# Fitting a minibinder to an E. coli glycosyltransferase

This site on a glycosyltransferase family 1 protein from *Escherichia coli* poses a problem of mixed chemistry. Its helices display aromatic and aliphatic side chains, while the adjoining loops offer many polar and charged groups. A binder has to cover the oily surface and compensate the polar groups it takes away from water.

The target sequence: MGKNIVVISAVNFTTGGPFKTVLKNVLTATKDRAECKFIALVHSSAELMELFPWVEFIEYPEVKSSWVKRLYFEYITCNRLSKVIKATHWVCLHDITANVSVPYRFVYCHNPAPFYKYLSYRDIIGEPKFYLFYLFYGLLYNINIKKNTAVFVQQQWLKKEFEKKYKLKNVVVSRPEDICPFESDEQKFGKK

The starting minibinder, 86 residues long: SDELYIEFFKPEYEAFGATSEEDSKKMVKEQREFVDYQIELKEKNPRFRELFDKIFGGGGNITSEEFNEFLQLIFKFIEEKEKENQ

Predicted starting complex, target first:
């Protein structure tokens, strides 16, 4: 059985960003796991390399704040990378399920937006491109989410909403300070 | 009206990495340009038109594989257009 190759995607994370704790907790959980190779996809690796020298980092600084480059990253770049490195696990920390070819896929969803939106008749008539984009985002959230081994959320009410909206049975509540999805998944899904 | 897009899609822009209003305004521009490219490609490519219609005319009744094809077609087109402009 080959070694596990675990990719952690956190390209929106910055040192001062709202997800710093989540990324650091996940990376901390990778320590002393000789059966796994860890690759982290990040905005900047300078600070992280010293803290986590056992993790290989690949930088994508141009993806943050570019809608088009983020879409390309999730659907084209990540798909090719997963095949080239033969990744076994893919952990996305940024809401959108990555379009990758791996046995075990995970997404951490922070954003409650899918559950609060209402269109008005006036929004539709006055702004045709607006309506097209509304439909497009709905598709992005929906298209690959059922392919995840597990979907992580921070709160019980989000679990209920995700399970209801997307017909899911695999939503797990994970607190920011206790986030260790890889460790749990390795025990549950690491047997090959 | 950039303000309408920013207010309505703020959570989506944040999920895509926006950390400022300037980031969000850039994403609005990128979204509009992305739609313009789709409209242009739709006129030139029958297969892309079929996929486009499934997404926007068929209520998003599209398979994951078809959506991947849709994205590959539009990104290839955008790359070609950018090279022509250099």
């Amino acid at each position: 059985m080959g070694k596990n190759i675990v990719v952690i995607s956190a390209v929106n994370f910055t040192t001062g960003g709202p997800f710093k704790t989540v990324l650091k907790n996940v990376l901390t959980a990778t320590k002393d796991r000789a059966e796994c190779k860890f690759i982290a996809l990040v905005h900047s690796s300078a600070e992280l390399m010293e803290l986590f020298p056992w993790v290989e980092f690949i930088e994508y600084p141009e993806v943050k704040s570019s809608w088009v480059k983020r879409l390309y990253f999730e659907y084209i770049t990540c798909n090719r990378l997963s095949k080239v490195i033969k990744a076994t696990h893919w952990v996305c920390l940024h809401d959108i399920t990555a379009n990758v070819s791996v046995p075990y896929r995970f997404v951490y969803c922070h954003n409650p937006a899918p559950f609060y939106k209402y269109l008005s008749y006036r929004d539709i008539i006055g702004e045709p491109k607006f309506y097209l984009f509304y439909l497009f985002y709905g598709l992005l959230y929906n298209i690959n989410i059922k392919k995840n081994t597990a979907v992580f959320v921070q709160q019980q009410w989000l679990k209920k909403e995700f399970e209801k909206k997307y017909k899911l049975k695999n939503v797990v509540v994970s607190r920011p300070e206790d986030i260790c999805p890889f460790e749990s998944d390795e025990q549950k899904f690491g047997k090959k | 009206s950039d303000e309408l897009y920013i207010e309505f899609f703020k959570p989506e822009y944040e999920a895509f990495g926006a950390t400022s209003e300037e980031d969000s305004k850039k994403m609005v521009k990128e979204q509009r340009e992305f739609v313009d490219y789709q409209i242009e490609l739709k006129e030139k490519n029958p297969r892309f038109r079929e996929l486009f219609d499934k997404i926007f005319g068929g209520g998003g009744n599209i398979t994951s594989e078809e959506f991947n094809e849709f994205l590959q077609l539009i990104f290839k087109f955008i790359e070609e257009k950018e090279k022509e402009n250099q």

Nothing here was measured in a laboratory; both the structures and the effects on binding are predictions. Mutations always refer to the binder, and each design is compared with the parent sequence, the best one so far.

## 1. L4K

Binder L4, in helix 1, rests against target F130. Replacing it with lysine is computed to be neutral, so the parent sequence stands. K4 still touches F130 and adds salt bridges to target D123 and E127, which may only repay the cost of stripping water from the charges.

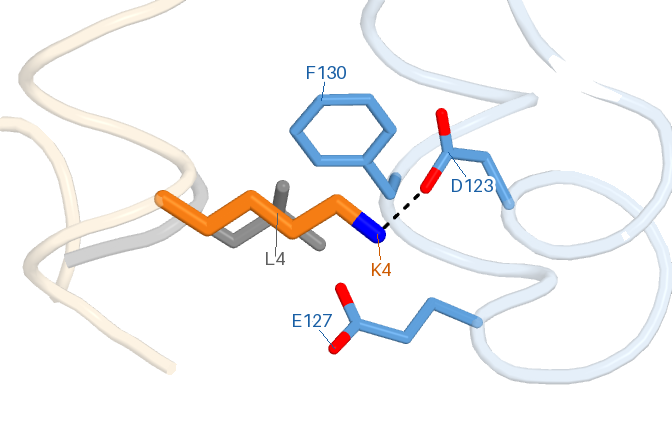
L4K beside target D123, E127 and F130, with the old side chain gray, the new one orange and target residues blue. These views use one predicted model apiece and draw its polar contacts as dashes; the text follows the consensus of the predictions, so the two can differ.

## 2. V28F

In helix 2, binder V28 has no lasting contact with the target. Phenylalanine here is computed to be favorable, and V28F joins the parent sequence. The larger side chain reaches target F133, probably burying aromatic surface that valine leaves uncovered.

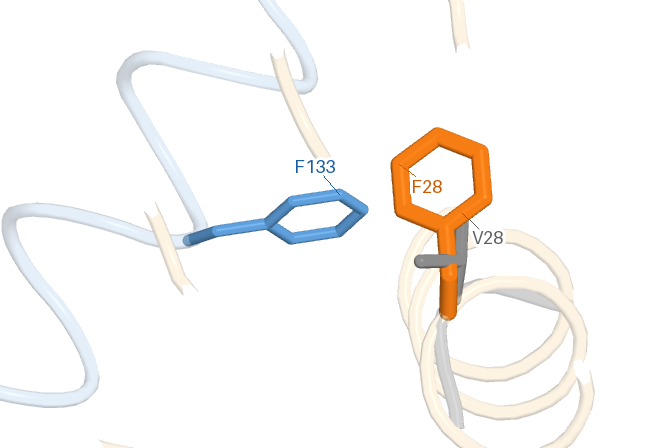
V28F with target F133.

## 3. F8H/S64T

Binder F8 lies against target K117, L119 and Y134, while binder S64, in helix 4, hydrogen-bonds to target N144 and K147. The pair makes no appreciable computed difference and is not kept. H8 retains only its K117 contacts, including a backbone hydrogen bond, and T64 bonds only to K147. The lost contacts appear dispensable in this combination.

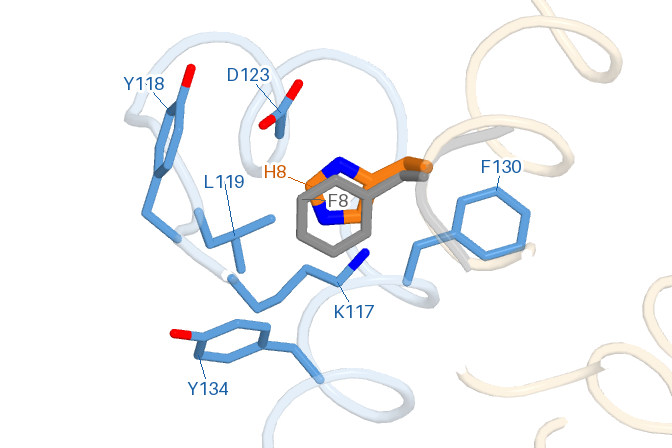
F8H among target K117, L119, F130 and Y134.

## 4. G17A

Binder G17, in the loop after helix 1, hydrogen-bonds through its backbone to target K64. Adding a methyl group is computed to be strongly unfavorable. A17 touches target N12, but binder T19 and D23 both lose their hold on K64. The loop may need a conformation or a close approach that only glycine allows.

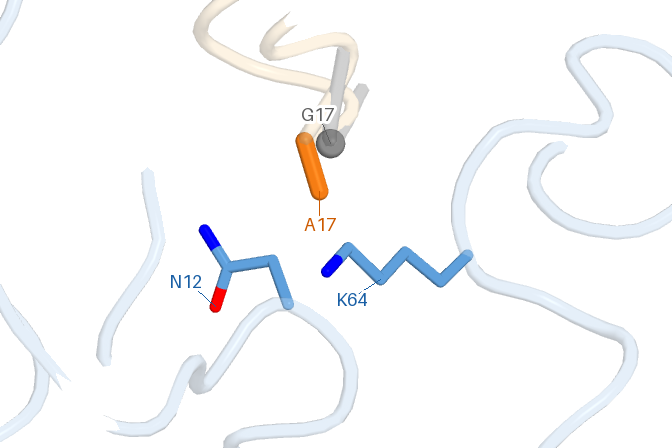
G17A near target N12 and K64.

## 5. I55R

Binder I55, in helix 3, contacts target L139. Arginine comes out neutral in the computation and is not adopted. It still meets L139 and adds a hydrogen bond to the backbone of target L135, suggesting that its hydrocarbon stem can stand in for isoleucine.

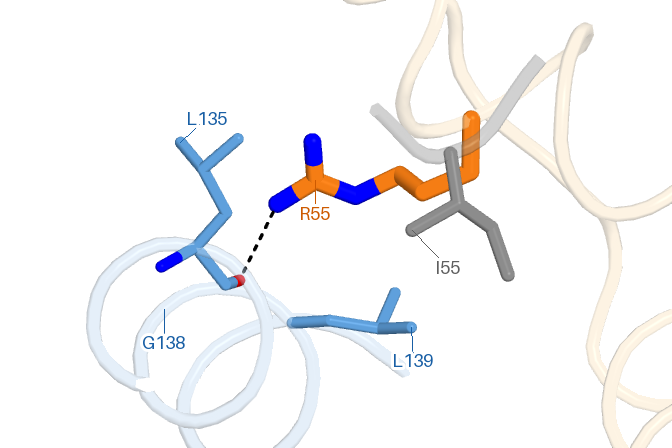
I55R alongside target L135, G138 and L139.

## 6. E30Y/L71N

Binder E30 hydrogen-bonds to target S66 and the W67 backbone, and also touches V68. Binder L71 leans on target Y75. Together the mutations are computed to be strongly unfavorable, and the binder can no longer be placed reliably. Losing the carboxylate, making a hydrophobic contact polar, or both could be responsible.

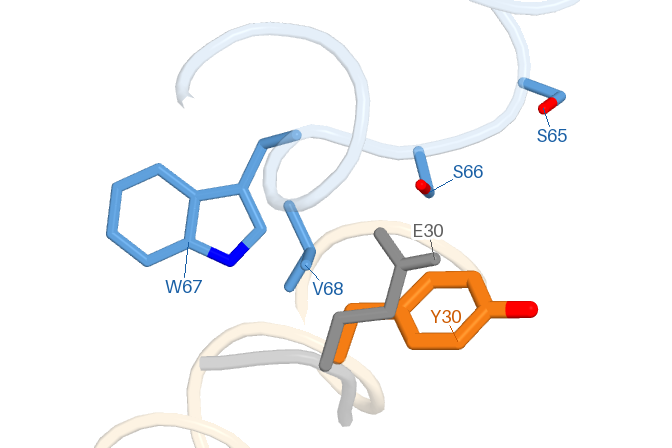
E30Y with target S65, S66, W67 and V68.

## 7. F9I/K26E

Binder F9 nestles among target F130, F133, Y134 and Y137, and binder K26 donates a hydrogen bond to the backbone of target S65. The computed effect is strongly unfavorable. I9 reaches only F130, and E26 has no stable partner. Withdrawal from the aromatic cluster is a plausible cause, though the charge reversal may also contribute.

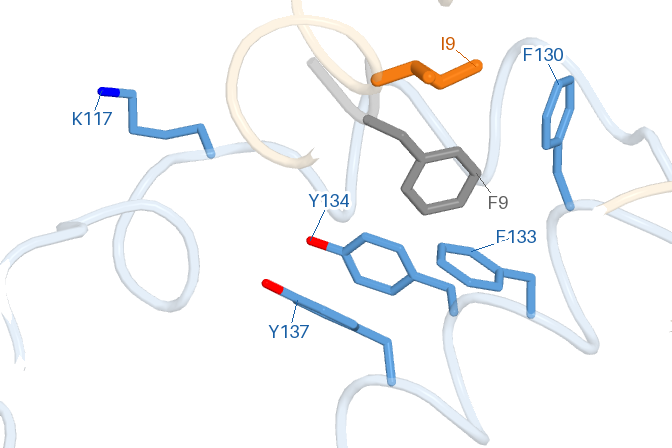
F9I amid target F130, F133, Y134 and Y137.

## 8. L71K

This design changes only binder L71, the neighbor of target Y75. Lysine is computed to be highly unfavorable, with no dependable bound arrangement. A charge is probably hard to accommodate on this nonpolar surface, which also fits the result for the design containing L71N.

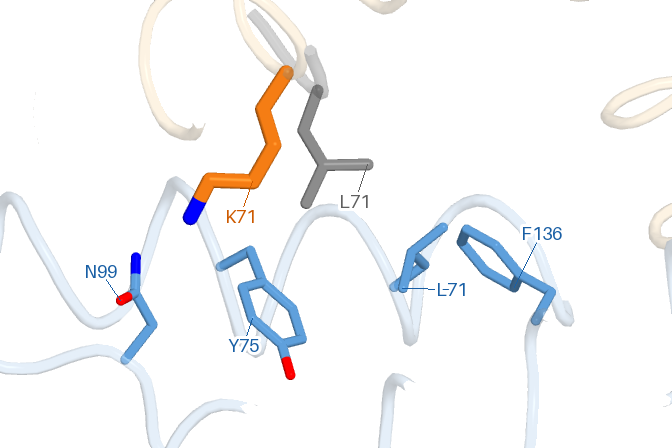
L71K laid onto the earlier design's pose, near target L71, Y75, N99 and F136.

## 9. G17Q

Glutamine replaces binder G17, whose backbone bonds to target K64. The mutation is computed to be strongly unfavorable, and its contacts are too uncertain to interpret. With both a small nonpolar and a longer polar side chain faring badly, the likely problem is having a side chain at all.

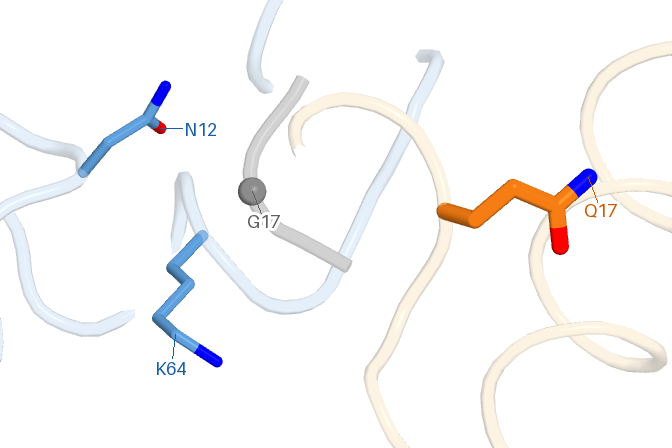
G17Q superimposed on the earlier design's pose, with target N12 and K64.

## 10. K26Q/S64N

Binder K26 bonds to the backbone of target S65, and binder S64 bridges target N144 and K147. Making both amides is computed to be unfavorable. Q26 only grazes S65, and N64 keeps just the N144 bond. Either loss could matter, and this design cannot separate them.

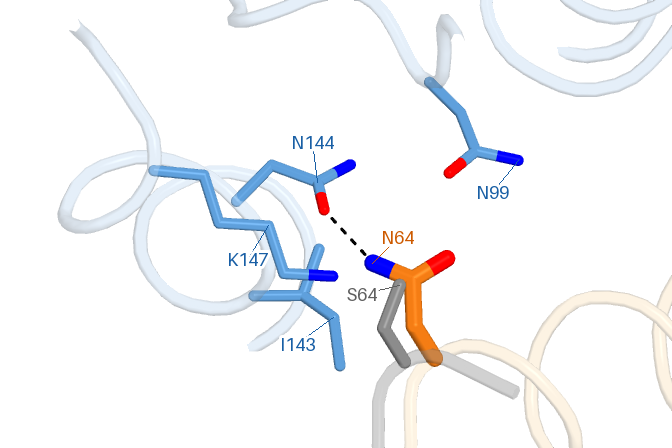
S64N near target N99, I143, N144 and K147.

## 11. E12D/F70Q

Binder E12 forms a salt bridge with target K117 and touches Y137, while binder F70 just brushes target F136. This pair is computed to be unfavorable. D12 keeps the bridge and gains a hydrogen bond to target Y141, but Q70 makes no persistent contact, and binder F8 and T19 each lose a hydrogen bond. The shorter acid may shift helix 1, or F70 may support the binder's own fold.

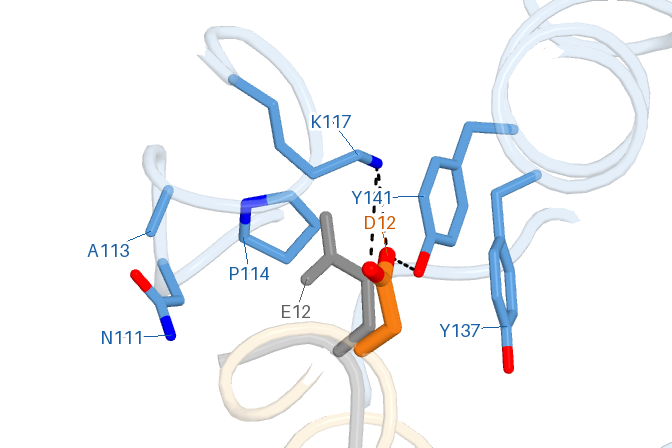
E12D with target K117, Y137 and Y141.

## 12. F8L

Leucine replaces binder F8, which contacts target K117, L119 and Y134. The computed outcome is essentially unchanged, so phenylalanine stays. L8 meets target Y121 instead. Taken with the histidine design, this suggests that position 8 can settle in more than one way.

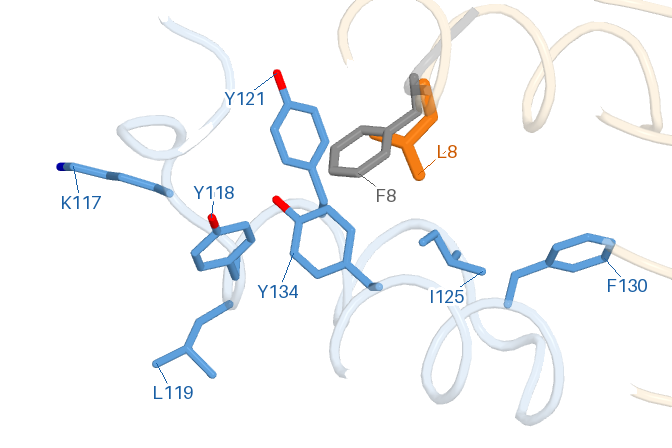
F8L among target K117, L119, Y121 and Y134.

## 13. F75V

Binder F75, in helix 4, spans target L71, Y72 and I76. Shrinking it to valine is computed to be strongly unfavorable. V75 reaches only Y72, and binder Q31, over in helix 2, loses contact with target W67 and Y137. The ring probably helps seat the binder as a whole.

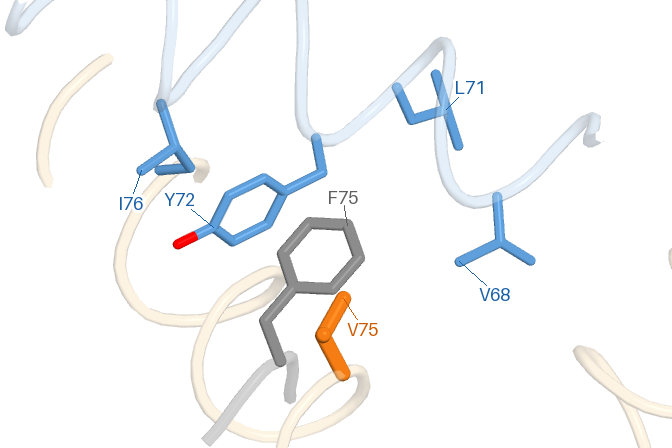
F75V facing target V68, L71, Y72 and I76.

## 14. E30I/D36W

Two acids in binder helix 2 change: E30, which bonds to target S66 and W67, and D36, which pairs with target K129. The result is computed to be strongly unfavorable, and no trustworthy complex emerges. Neither replacement can reproduce a carboxylate's interactions. Suspicion falls again on position 30, though it has not been changed alone.

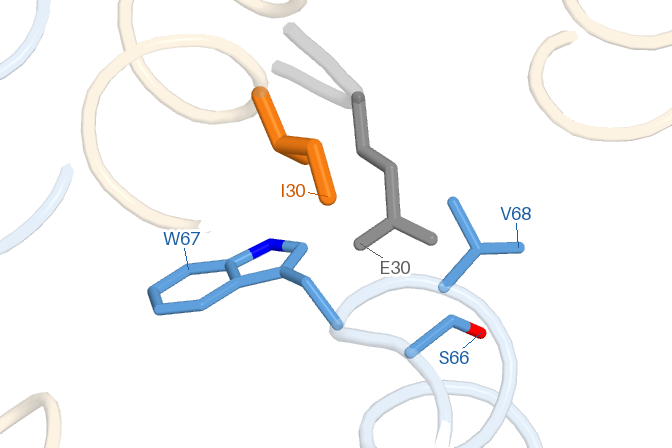
E30I beside target S66, W67 and V68.

## 15. A15S/D23E

Binder A15 touches target D95 and makes backbone hydrogen bonds to target N12 and R70. Binder D23 forms a salt bridge with target K64. The combination is computed to be favorable, and both mutations enter the parent sequence. S15 keeps the backbone bonds and adds a hydrogen bond to D95, while E23 preserves the bridge. The new hydroxyl is a plausible explanation, but glutamate's longer reach may help too.

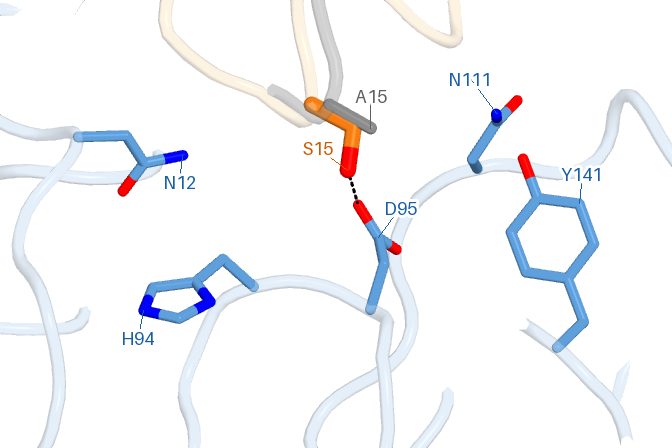
A15S near target N12, H94, D95 and N111.

## 16. R32I/V35L

Binder R32 only skims target F133, and binder V35 contacts target K129 and F133. The mutations are computed to be neutral and are not retained. I32 now rests on F133 and L35 adds target L132, but binder D36 loses its salt bridge to K129 and binder F34 parts from target F136. Gains and losses may cancel.

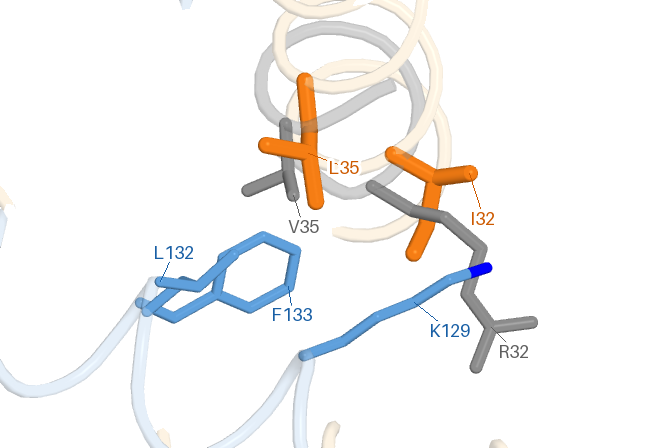
R32I and V35L with target K129, L132 and F133.

## What the target asks of a binder

The best design overall is A15S/D23E/V28F, which has a confidently modelled interface and is predicted to bind better than the start.

Its sequence: SDELYIEFFKPEYESFGATSEEESKKMFKEQREFVDYQIELKEKNPRFRELFDKIFGGGGNITSEEFNEFLQLIFKFIEEKEKENQ

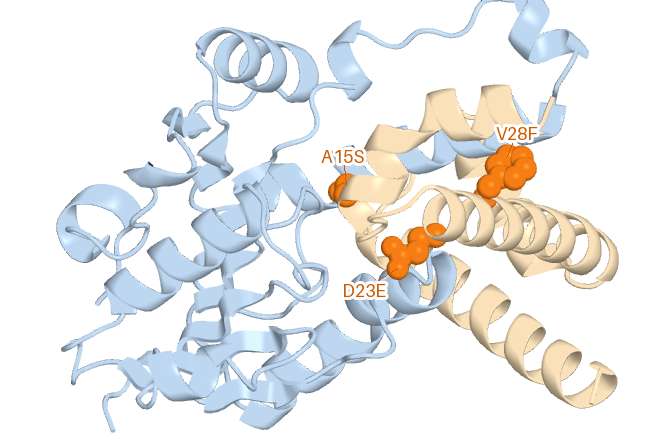
The final complex, with the target pale blue, the binder pale orange and side chains that differ from the start as orange spheres.

The predictions favor large hydrophobic side chains against the target's helices. Single mutations support phenylalanine at binder positions 28 and 75 and leucine at 71, while a paired change points to F9. Binder F16, F34, F56 and F67 also make broad contacts, but remain untested.

Around this core, the predictions favor glycine at binder position 17 and well-matched polar groups: S15 toward target D95, E23 toward target K64, and K26 and E30 toward target S65 to W67. The evidence for these polar side chains comes only from paired mutations. Binder positions 4, 8 and 55 tolerate the alternatives tried.

The changes to avoid are a side chain at 17, a charge at 71, a small residue at 75 and, less certainly, loss of the ring at 9 or the acid at 30. Extra salt bridges or hydrogen bonds do not by themselves guarantee better predicted binding.